# Fitting a two-helix minibinder to a SIS domain: substitutions along a greasy, charged groove

The chemical problem at this site is that grease and charge sit side by side. The target, a SIS domain-containing protein, presents a helical surface where W3, F7, L10, L14 and L17 form a hydrophobic stripe, with the acids E4, E11 and E18 set among them. Next to it are loops and strand edges around V47, G48, H79 and R97, which are more polar and offer exposed backbone. A binder has to cover the stripe without stranding the charges.

The binder is a 64-residue minibinder with two helices, and helix 2 supplies most of the contacts. The structures and the binding verdicts below are all computed from predicted interfaces, and nothing here was measured.

Target sequence: MRWEHLFADLEYQLAELEQAQDRSELADAERVAVGAVRLVERLAGSVGSPIRIGLSSGGAASGVLIRAGVDWLLVNESHGVDLMVSHAAVNFVEGLRAATGAAPSGIATKLDFRRALRAVARDRSPVTVSLGGGGEIAGTLDRVGADFIEVAVHAPWESRRSAAVQSVVTVPLAAVEVVRARPLG

Starting binder sequence: MSEEDRRELERLTRLMIRNVRLAIRLLAEGKRNGSASRELLAEIRRAIFMAKYNYEGIKEILAQ

The predicted pose of the binder on its target:
Amino acid sequence: MRWEHLFADLEYQLAELEQAQDRSELADAERVAVGAVRLVERLAGSVGSPIRIGLSSGGAASGVLIRAGVDWLLVNESHGVDLMVSHAAVNFVEGLRAATGAAPSGIATKLDFRRALRAVARDRSPVTVSLGGGGEIAGTLDRVGADFIEVAVHAPWESRRSAAVQSVVTVPLAAVEVVRARPLG
Amino acid sequence: MSEEDRRELERLTRLMIRNVRLAIRLLAEGKRNGSASRELLAEIRRAIFMAKYNYEGIKEILAQ
């Protein structure tokens, strides 16, 4: 009972802020030619919304869009699973809202896919790495270099110490389509 | 209730409270500024959604 009233109050406050922003964005959209809108602005405007992503491998990913980075997307697929999707791997996006948002600028442009992957590596969380050419690698990110990652291959969703490491593979970042991991802290 | 259920209940409660505190803080930020960016609104929406999701999990455990 008490929690439901708190959630309703928080939702009311959010709705008021959303209405104010929607009015501002409606005015801006009416002034901006359709040809000037970039995809990154559409993605930024749909943060918080469920989307479906068609991937270059022919696969798909679905979930709530959490972050629209400069070269990657963070999508919450389900409780306990986040997808880190490379922009280069996106063939289409279904479910974008009509409203747009600001593209990453300033310091936000430095929070790229490589830095996001470093956070996962520091957490030592098990990952599944999907490749643009097809196939998956299950393991732990040992290292994130300037343009590659190293994955210690082991059984899916097990800790590195509790699993027999089968091999270590090096994957160019350009070949990474999606990294599945548990949500960071 | 089992020890596993107790541990999960405690985990979900911590997550719910963390998400509620985050939502309250971000709402205050948006109000202070008189406007809120699309990213800030999305963060608030996510925090509320996750808190409610955590709460549903808590209710499911307690209903067993």

In the starting model, binder M16, L27, I44, I48, A51 and Y55 covered the hydrophobic stripe. Binder K52 paired with target E11, and binder R45 paired with target E18. Each variant below was built on the reference, meaning the best design at that point.

## K52I

The K52I variant was predicted to show reduced binding to the target, so the reference stayed as it was. K52 sits on helix 2, where its chain lay against target F7 and E11 and its charge formed a salt bridge with E11. The model gave no reliable placement for the isoleucine version, so its new contacts can't be described. A likely reason for the drop is that isoleucine can cover F7 but has no charge to offer E11.

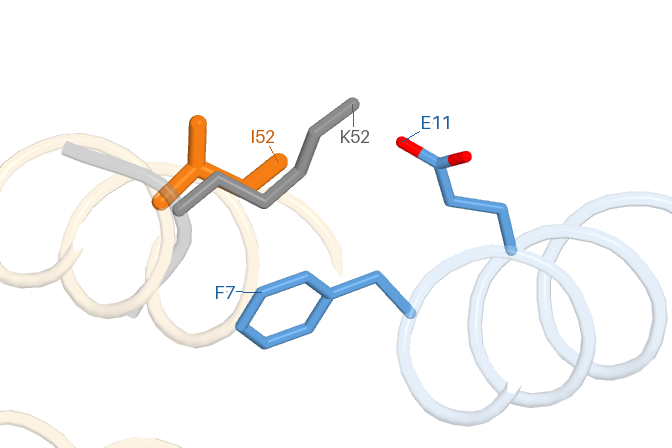
Close-up of K52I laid onto the earlier design's pose, with the old side chain in gray, the new one in orange and target residues F7 and E11 in blue. Each close-up shows one of several predicted models, with close polar atoms joined by dashes; the discussion ignores those that don't recur across predictions.

## A23V/R45L

The A23V/R45L variant of the binder was predicted to lose affinity, and it was not carried forward. A23, on helix 1, made only marginal contact with target L10. R45, on helix 2, did much more: it packed on L14 and G48, formed a salt bridge with E18 and hydrogen-bonded to the backbone of V47, although target R97, with the same charge, was close by. The variant's pose was too uncertain to read. Losing the positive charge opposite E18 is a plausible cause, but the two substitutions were made together and can't be separated.

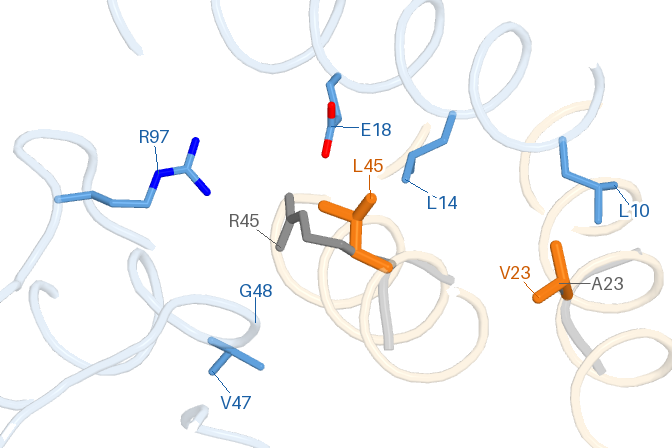
Close-up of R45L and A23V laid onto the earlier design's pose, with target residues L10, L14, E18, V47, G48 and R97.

## A51I/Y53F

Per the model, binding after A51I/Y53F moved downward relative to the reference, which was kept. Both positions are on helix 2. A51 packed on target F7, and Y53 packed on target H79. Neither replacement could be placed with confidence. One possibility is that isoleucine was too bulky for the space alanine had occupied against F7. Y53F removes only a hydroxyl, and the reference model showed no hydrogen bond from it, so the contacts say little about its share.

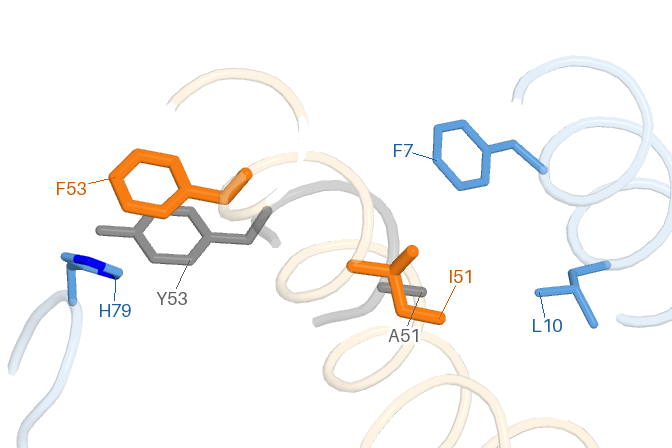
Close-up of Y53F and A51I, with target residues F7, L10 and H79.

## L27I/R46Q

The L27I/R46Q variant was predicted to show improved binding to the target and became the new reference. On helix 1, L27 had packed on target L10, Q13 and L14; I27 kept L10 and Q13 and exchanged L14 for L17. On helix 2, R46 had packed on target I66, while Q46 made no lasting contact. Other contacts also disappeared: R38 with G101, A42 with V47, and the hydrogen bond from R45 to the V47 backbone. The contact list therefore doesn't explain the gain. It shows only that a branched aliphatic side chain fits the stripe at position 27 about as well as leucine did.

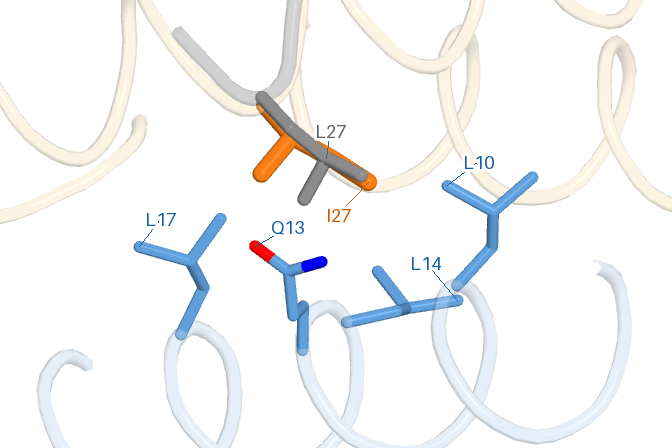
Close-up of L27I, with target residues L10, Q13, L14 and L17.

## E8R/F49V/M50E

The E8R/F49V/M50E variant of the binder was predicted to gain affinity, so all three substitutions were carried forward. None of the original side chains had a steady target contact. In the new model, R8 on helix 1 hydrogen-bonded to the backbone of target P183. On helix 2, V49 packed on V47, G48 and I66, and E50 formed a salt bridge with target R67.

The binder also shifted in its pose. L12 now packed on G185, Q46 hydrogen-bonded to the backbone of I66, and R45 again sat near like-charged R97. Three idle positions gaining suitable partners is a reasonable explanation, with the acid at 50 facing a basic residue, but no single substitution can be credited.

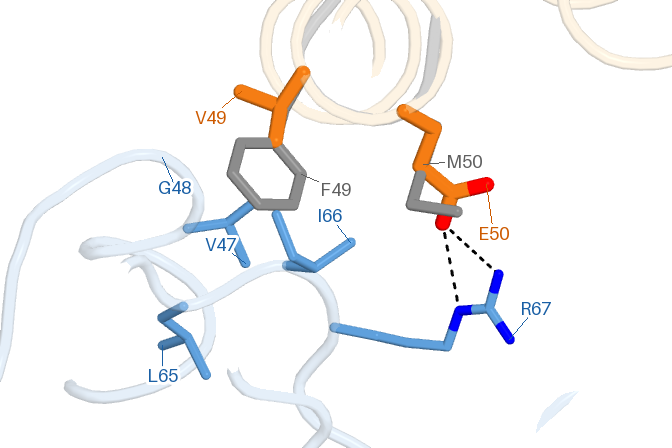
Close-up of F49V and M50E, with the old binder laid onto the new pose and target residues V47, G48, L65, I66 and R67.

## R45T/Y53F

Per the model, binding after R45T/Y53F moved downward relative to the reference, which remained in place. By this stage R45 packed on target L14 and V47 and paired with E18. Y53 had become a much larger contact, packing on I66, L74, N76, D82, P183 and G185 and hydrogen-bonding to D82.

T45 made only slight contact with L14 and E18, and F53 kept nothing steady. The pose moved as well, losing the contacts of R8 with P183, L12 with G185 and Q46 with I66, while R38 gained a salt bridge with target D22. Threonine is short and uncharged, so it probably could not replace arginine opposite E18. How much of the loss came from position 53 is unresolved.

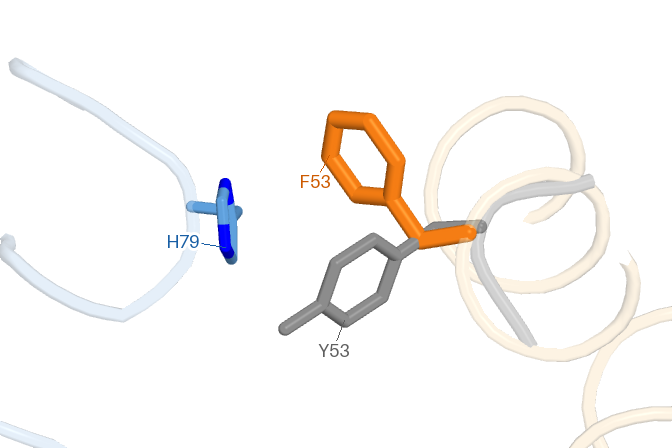
Close-up of Y53F, with the old binder laid onto the new pose and target residue H79.

## A42S

The A42S variant was predicted to show improved binding to the target, and it became the reference. A42, on helix 2, had only grazed target G101. S42 packed on A102 and hydrogen-bonded to its backbone. Elsewhere, K31 came to pack on target Q13, and R38 formed a salt bridge with target E41. This was a single substitution, so the predicted gain belongs to it. The likely reason is that serine is still small enough for the spot and adds a hydroxyl that can satisfy exposed loop backbone.

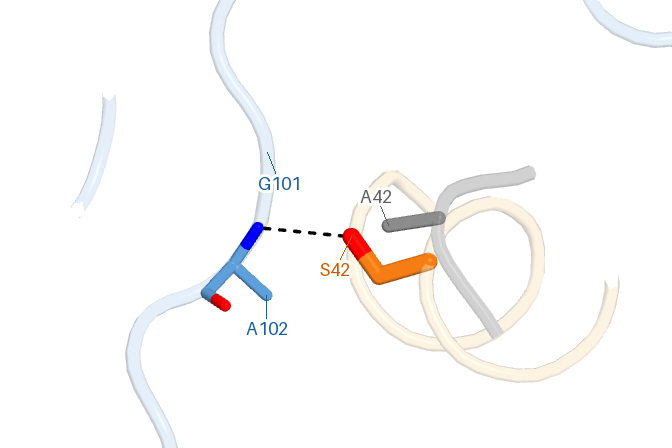
Close-up of A42S, with target residues G101 and A102.

## K52L/E60N

The K52L/E60N variant of the binder was predicted to lose a great deal of affinity, and the reference was unchanged. K52 still lay against target F7 and E11 and paired with E11. E60, near the end of helix 2, had only a weak contact with target G80. The model could not settle on a pose for the variant. As with K52I, an aliphatic side chain at 52 leaves E11 without a positive partner, which probably contributed. The part played by E60N can't be isolated.

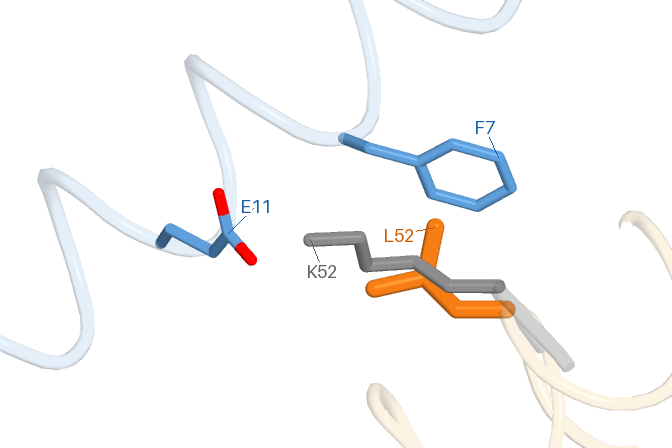
Close-up of K52L laid onto the earlier design's pose, with target residues F7 and E11.

## E56R/G57N

Per the model, binding after E56R/G57N moved strongly upward relative to the reference, and both substitutions were carried forward. Neither E56 nor G57, late in helix 2, had held a steady contact. R56 hydrogen-bonded to target N76. N57 packed on target P183 and hydrogen-bonded to the backbone of G185.

There were small costs: R38 gave up its salt bridge with target E41 and came near like-charged R31, and Y53 no longer packed on L74. The probable benefit is that polar side chains now met polar partners where glycine had no side chain to offer. The pair was made together, so the credit is shared.

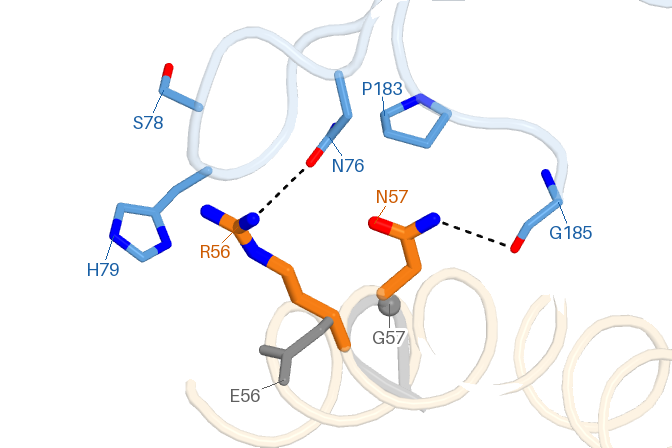
Close-up of G57N and E56R, with target residues N76, S78, H79, P183 and G185.

## E50Q

The E50Q variant was predicted to show essentially unchanged binding to the target, and the reference was retained. E50, on helix 2, had a salt bridge with target R67. Q50 gave that up and hydrogen-bonded to the backbone of I66 instead, while S42 lost its packing on A102. Glutamine is similar in size to glutamate and still polar, so one interaction may have roughly made up for the other. The negative charge at 50 looks dispensable in this model.

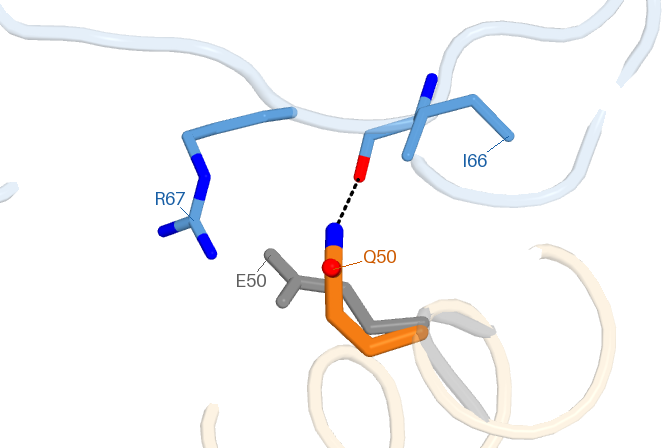
Close-up of E50Q, with target residues I66 and R67.

## M16W/S42D/R45M

The M16W/S42D/R45M variant of the binder was predicted to lose affinity by a wide margin, so nothing was carried forward. M16, on helix 1, packed on target W3 and F7. S42 packed on A102 and hydrogen-bonded to its backbone, and R45 held its salt bridge with E18 while packing on L14 and V47. No trustworthy pose emerged for the variant. Methionine can't pair with E18, which probably hurt, but three working contacts were altered at once and their shares are unknown.

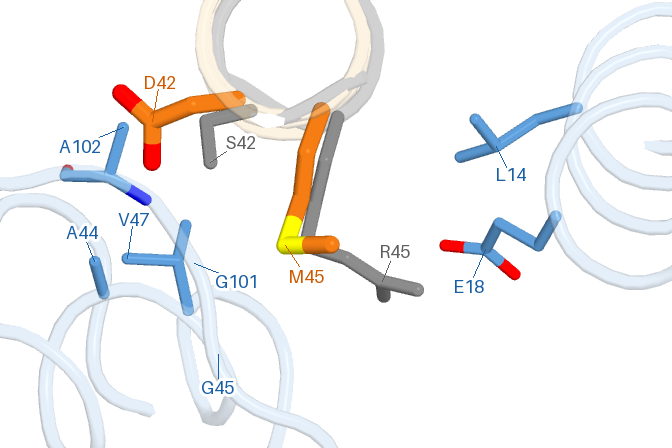
Close-up of R45M and S42D laid onto the earlier design's pose, with target residues L14, E18, A44, G45, V47, G101 and A102.

## R11F/R45L

Per the model, binding after R11F/R45L moved far downward relative to the reference, which stood. R11, on helix 1, hydrogen-bonded to the backbone of target L184, and F11 found no steady contact. L45 kept its packing on L14 but lost V47 and the salt bridge with E18. L12 also came away from G185, and R38 lost its hydrogen bond to T100. The likely common thread is that both substitutions replaced a charged, hydrogen-bonding side chain with a purely hydrophobic one.

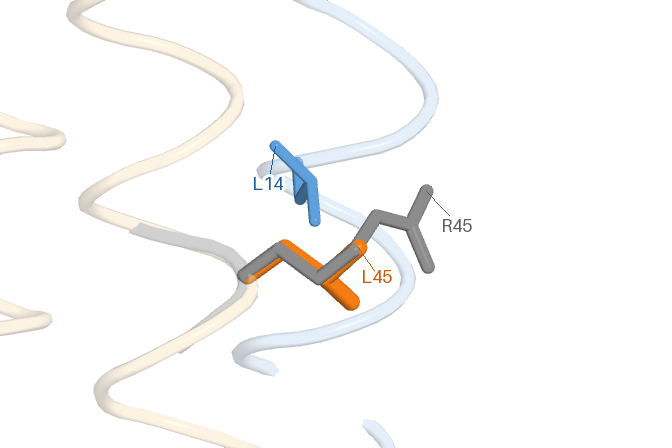
Close-up of R45L, with the old binder laid onto the new pose and target residue L14.

## E39A/L41A/N57F

The E39A/L41A/N57F variant was predicted to show reduced binding to the target, leaving the reference in place. All three positions are on helix 2. E39 had packed on A102 and hydrogen-bonded to S105; A39 only brushed A102. L41 had packed on L17, E18 and Q21; A41 made slight contact with L14 and E18. F57 packed on N76 and P183 but lost the hydrogen bond to the G185 backbone. A36 picked up packing on L17, apparently too little to compensate. Cutting two side chains down to alanine probably cost contact area, though the three effects can't be separated.

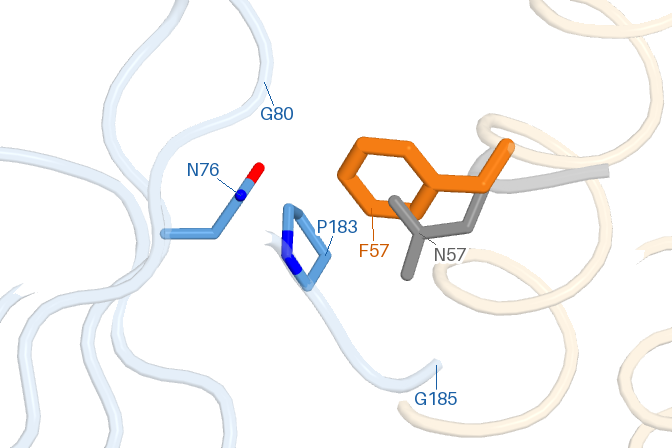
Close-up of N57F, with target residues N76, G80, P183 and G185.

## K31F/Y55W

The K31F/Y55W variant of the binder was predicted to keep its affinity at about the same level, so the reference was not replaced. K31, at the end of helix 1, hydrogen-bonded to target Q13; F31 packed on Q13 and L17 instead. On helix 2, W55 reproduced the contacts of Y55, packing on W3, E4 and F7 and hydrogen-bonding to target E4. Tryptophan is also aromatic and can hydrogen-bond, which probably explains why it was tolerated.

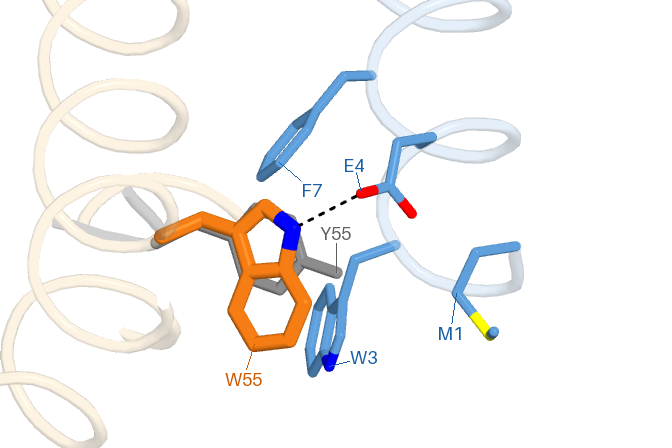
Close-up of Y55W, with target residues M1, W3, E4 and F7.

## E39N/E50S

Per the model, binding after E39N/E50S moved neither up nor down to any real extent relative to the reference, which was kept. N39 made only light contact with A102 and lost the hydrogen bond to S105. S50 barely reached R67, so that salt bridge was gone too. Two polar contacts weakened with little predicted penalty, which suggests that neither carries much of the interface. This agrees with E50Q.

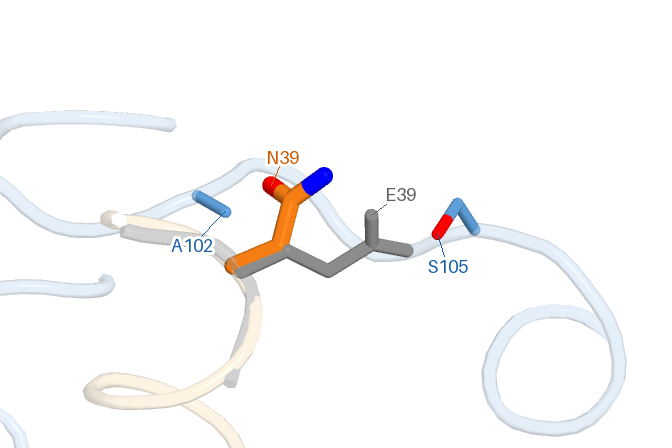
Close-up of E39N, with target residues A102 and S105.

## G30Q/Y53E/N54H

The G30Q/Y53E/N54H variant was predicted to show far weaker binding to the target, and the reference held. G30, at the end of helix 1, had touched L17 only lightly, and Q30 packed on it. On helix 2, Y53 had packed on I66, N76, D82, P183 and G185 and hydrogen-bonded to D82, while N54 had hydrogen-bonded to the backbone of G185. E53 and H54 held none of this.

The pose shifted. Binder E4 lost its salt bridge with target R182, and R8 lost its packing there. New contacts from I17 to W3 and from R38 to Q21 and D22 did not offset the damage. An acid at 53 would probably be repelled by D82, although N54H may have contributed.

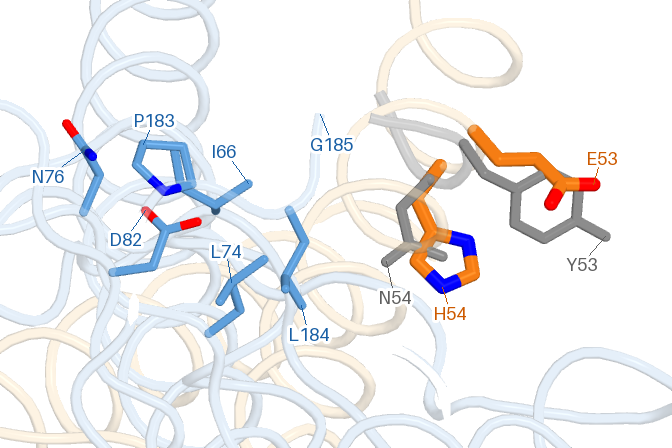
Close-up of Y53E and N54H, with target residues I66, L74, N76, D82, P183, L184 and G185.

## K31Q/E60D

The K31Q/E60D variant of the binder was predicted to keep roughly the same affinity, and the reference did not change. Q31 kept the hydrogen bond to target Q13. E60 had packed on target H79; D60 did so too and added a hydrogen bond. R56 also reached H79, and R38 packed on R31. Both replacements were close in character to the originals, which probably accounts for the small effect. The extra H79 contacts brought no clear predicted gain.

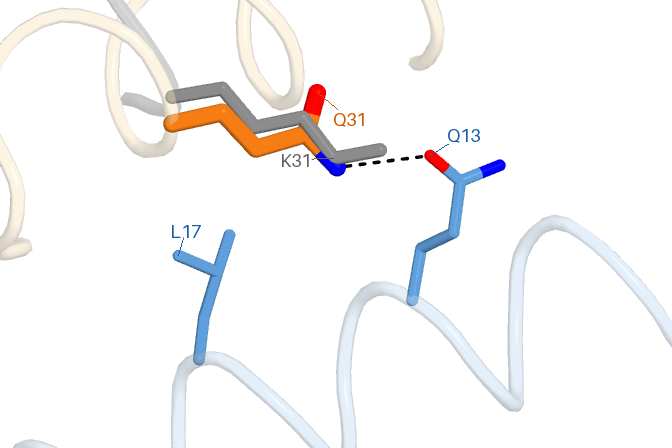
Close-up of K31Q, with target residues Q13 and L17.

## K31Q/E50D/Y53M

Per the model, binding after K31Q/E50D/Y53M moved far downward relative to the reference, which was not replaced. Q31 again kept its hydrogen bond to Q13. D50 lost R67, and M53 lost every contact that Y53 had made, including the hydrogen bond to D82. The contacts of binder E4 with R182 and R8 with P183 disappeared as well. Position 53 is the likelier culprit, since K31Q/E60D and other changes at 50 had cost little. Methionine is hydrophobic but can't supply the tyrosine hydroxyl. Still, no variant tested Y53M alone.

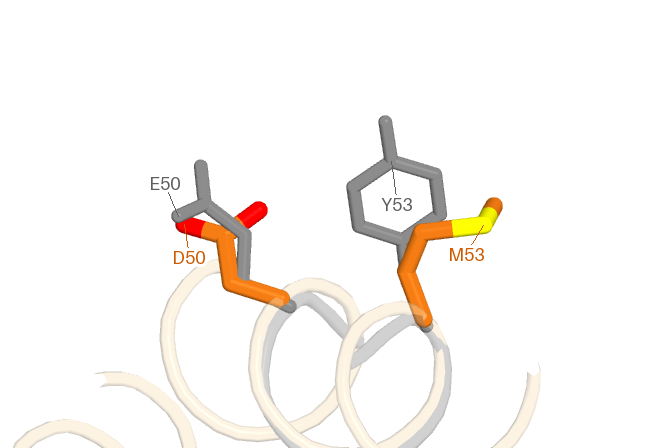
Close-up of Y53M and E50D, with the old binder laid onto the new pose and no target residue close enough to be drawn.

## The best design overall

The best design was the reference set by E56R/G57N. It carries E8R, L27I, A42S, R46Q, F49V, M50E, E56R and G57N, and it was predicted to bind far better than the starting binder.

Final binder sequence: MSEEDRRRLERLTRLMIRNVRLAIRLIAEGKRNGSASRELLSEIRQAIVEAKYNYRNIKEILAQ

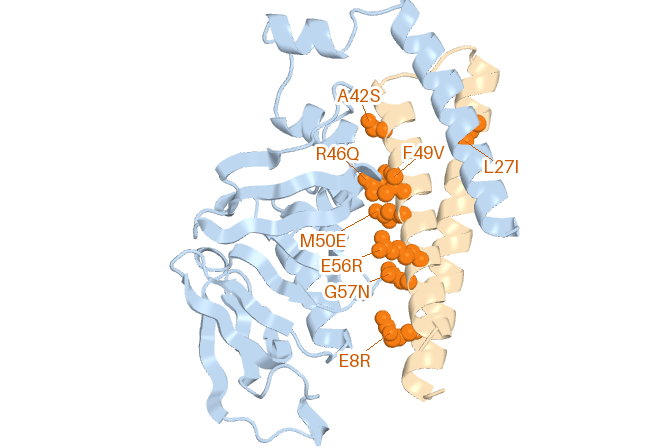
The whole final complex, with the target in pale blue, the binder in pale orange and the side chains that differ from the start as orange spheres.

## What this target wants from a binder

The predictions favor hydrophobic side chains facing the target's helical stripe. Binder M16, I27, L41, I44 and I48 cover W3, F7, L10, L14 and L17. Position 27 accepted isoleucine, and position 55 appears to want an aromatic side chain that can also hydrogen-bond, either tyrosine or tryptophan.

They also favor a positive charge wherever an acid borders that stripe. Lysine at 52, opposite E11, has the clearest support, because K52I alone lowered predicted binding. Arginine at 45, opposite E18, looks equally useful: leucine, threonine and methionine all appeared in variants that lost ground, though always alongside other substitutions.

Around the loops and strands, the predictions favor polar side chains that can reach exposed backbone. Serine at 42 improved predicted binding by itself. Arginine at 8 and 56 and asparagine at 57 arrived in successful combinations. Tyrosine at 53 seems central, since every variant replacing it with phenylalanine, glutamate or methionine fell, but none tested it alone.

Some positions look forgiving. Position 31 accepted glutamine or phenylalanine, and position 50 accepted glutamine or serine, in at least one variant each without much predicted change. Asparagine at 39 and aspartate at 60 were likewise tolerated in pairs.

The main things to avoid are aliphatic side chains opposite E11 or E18, an acid near D82, and bundles of substitutions that disturb several working contacts at once.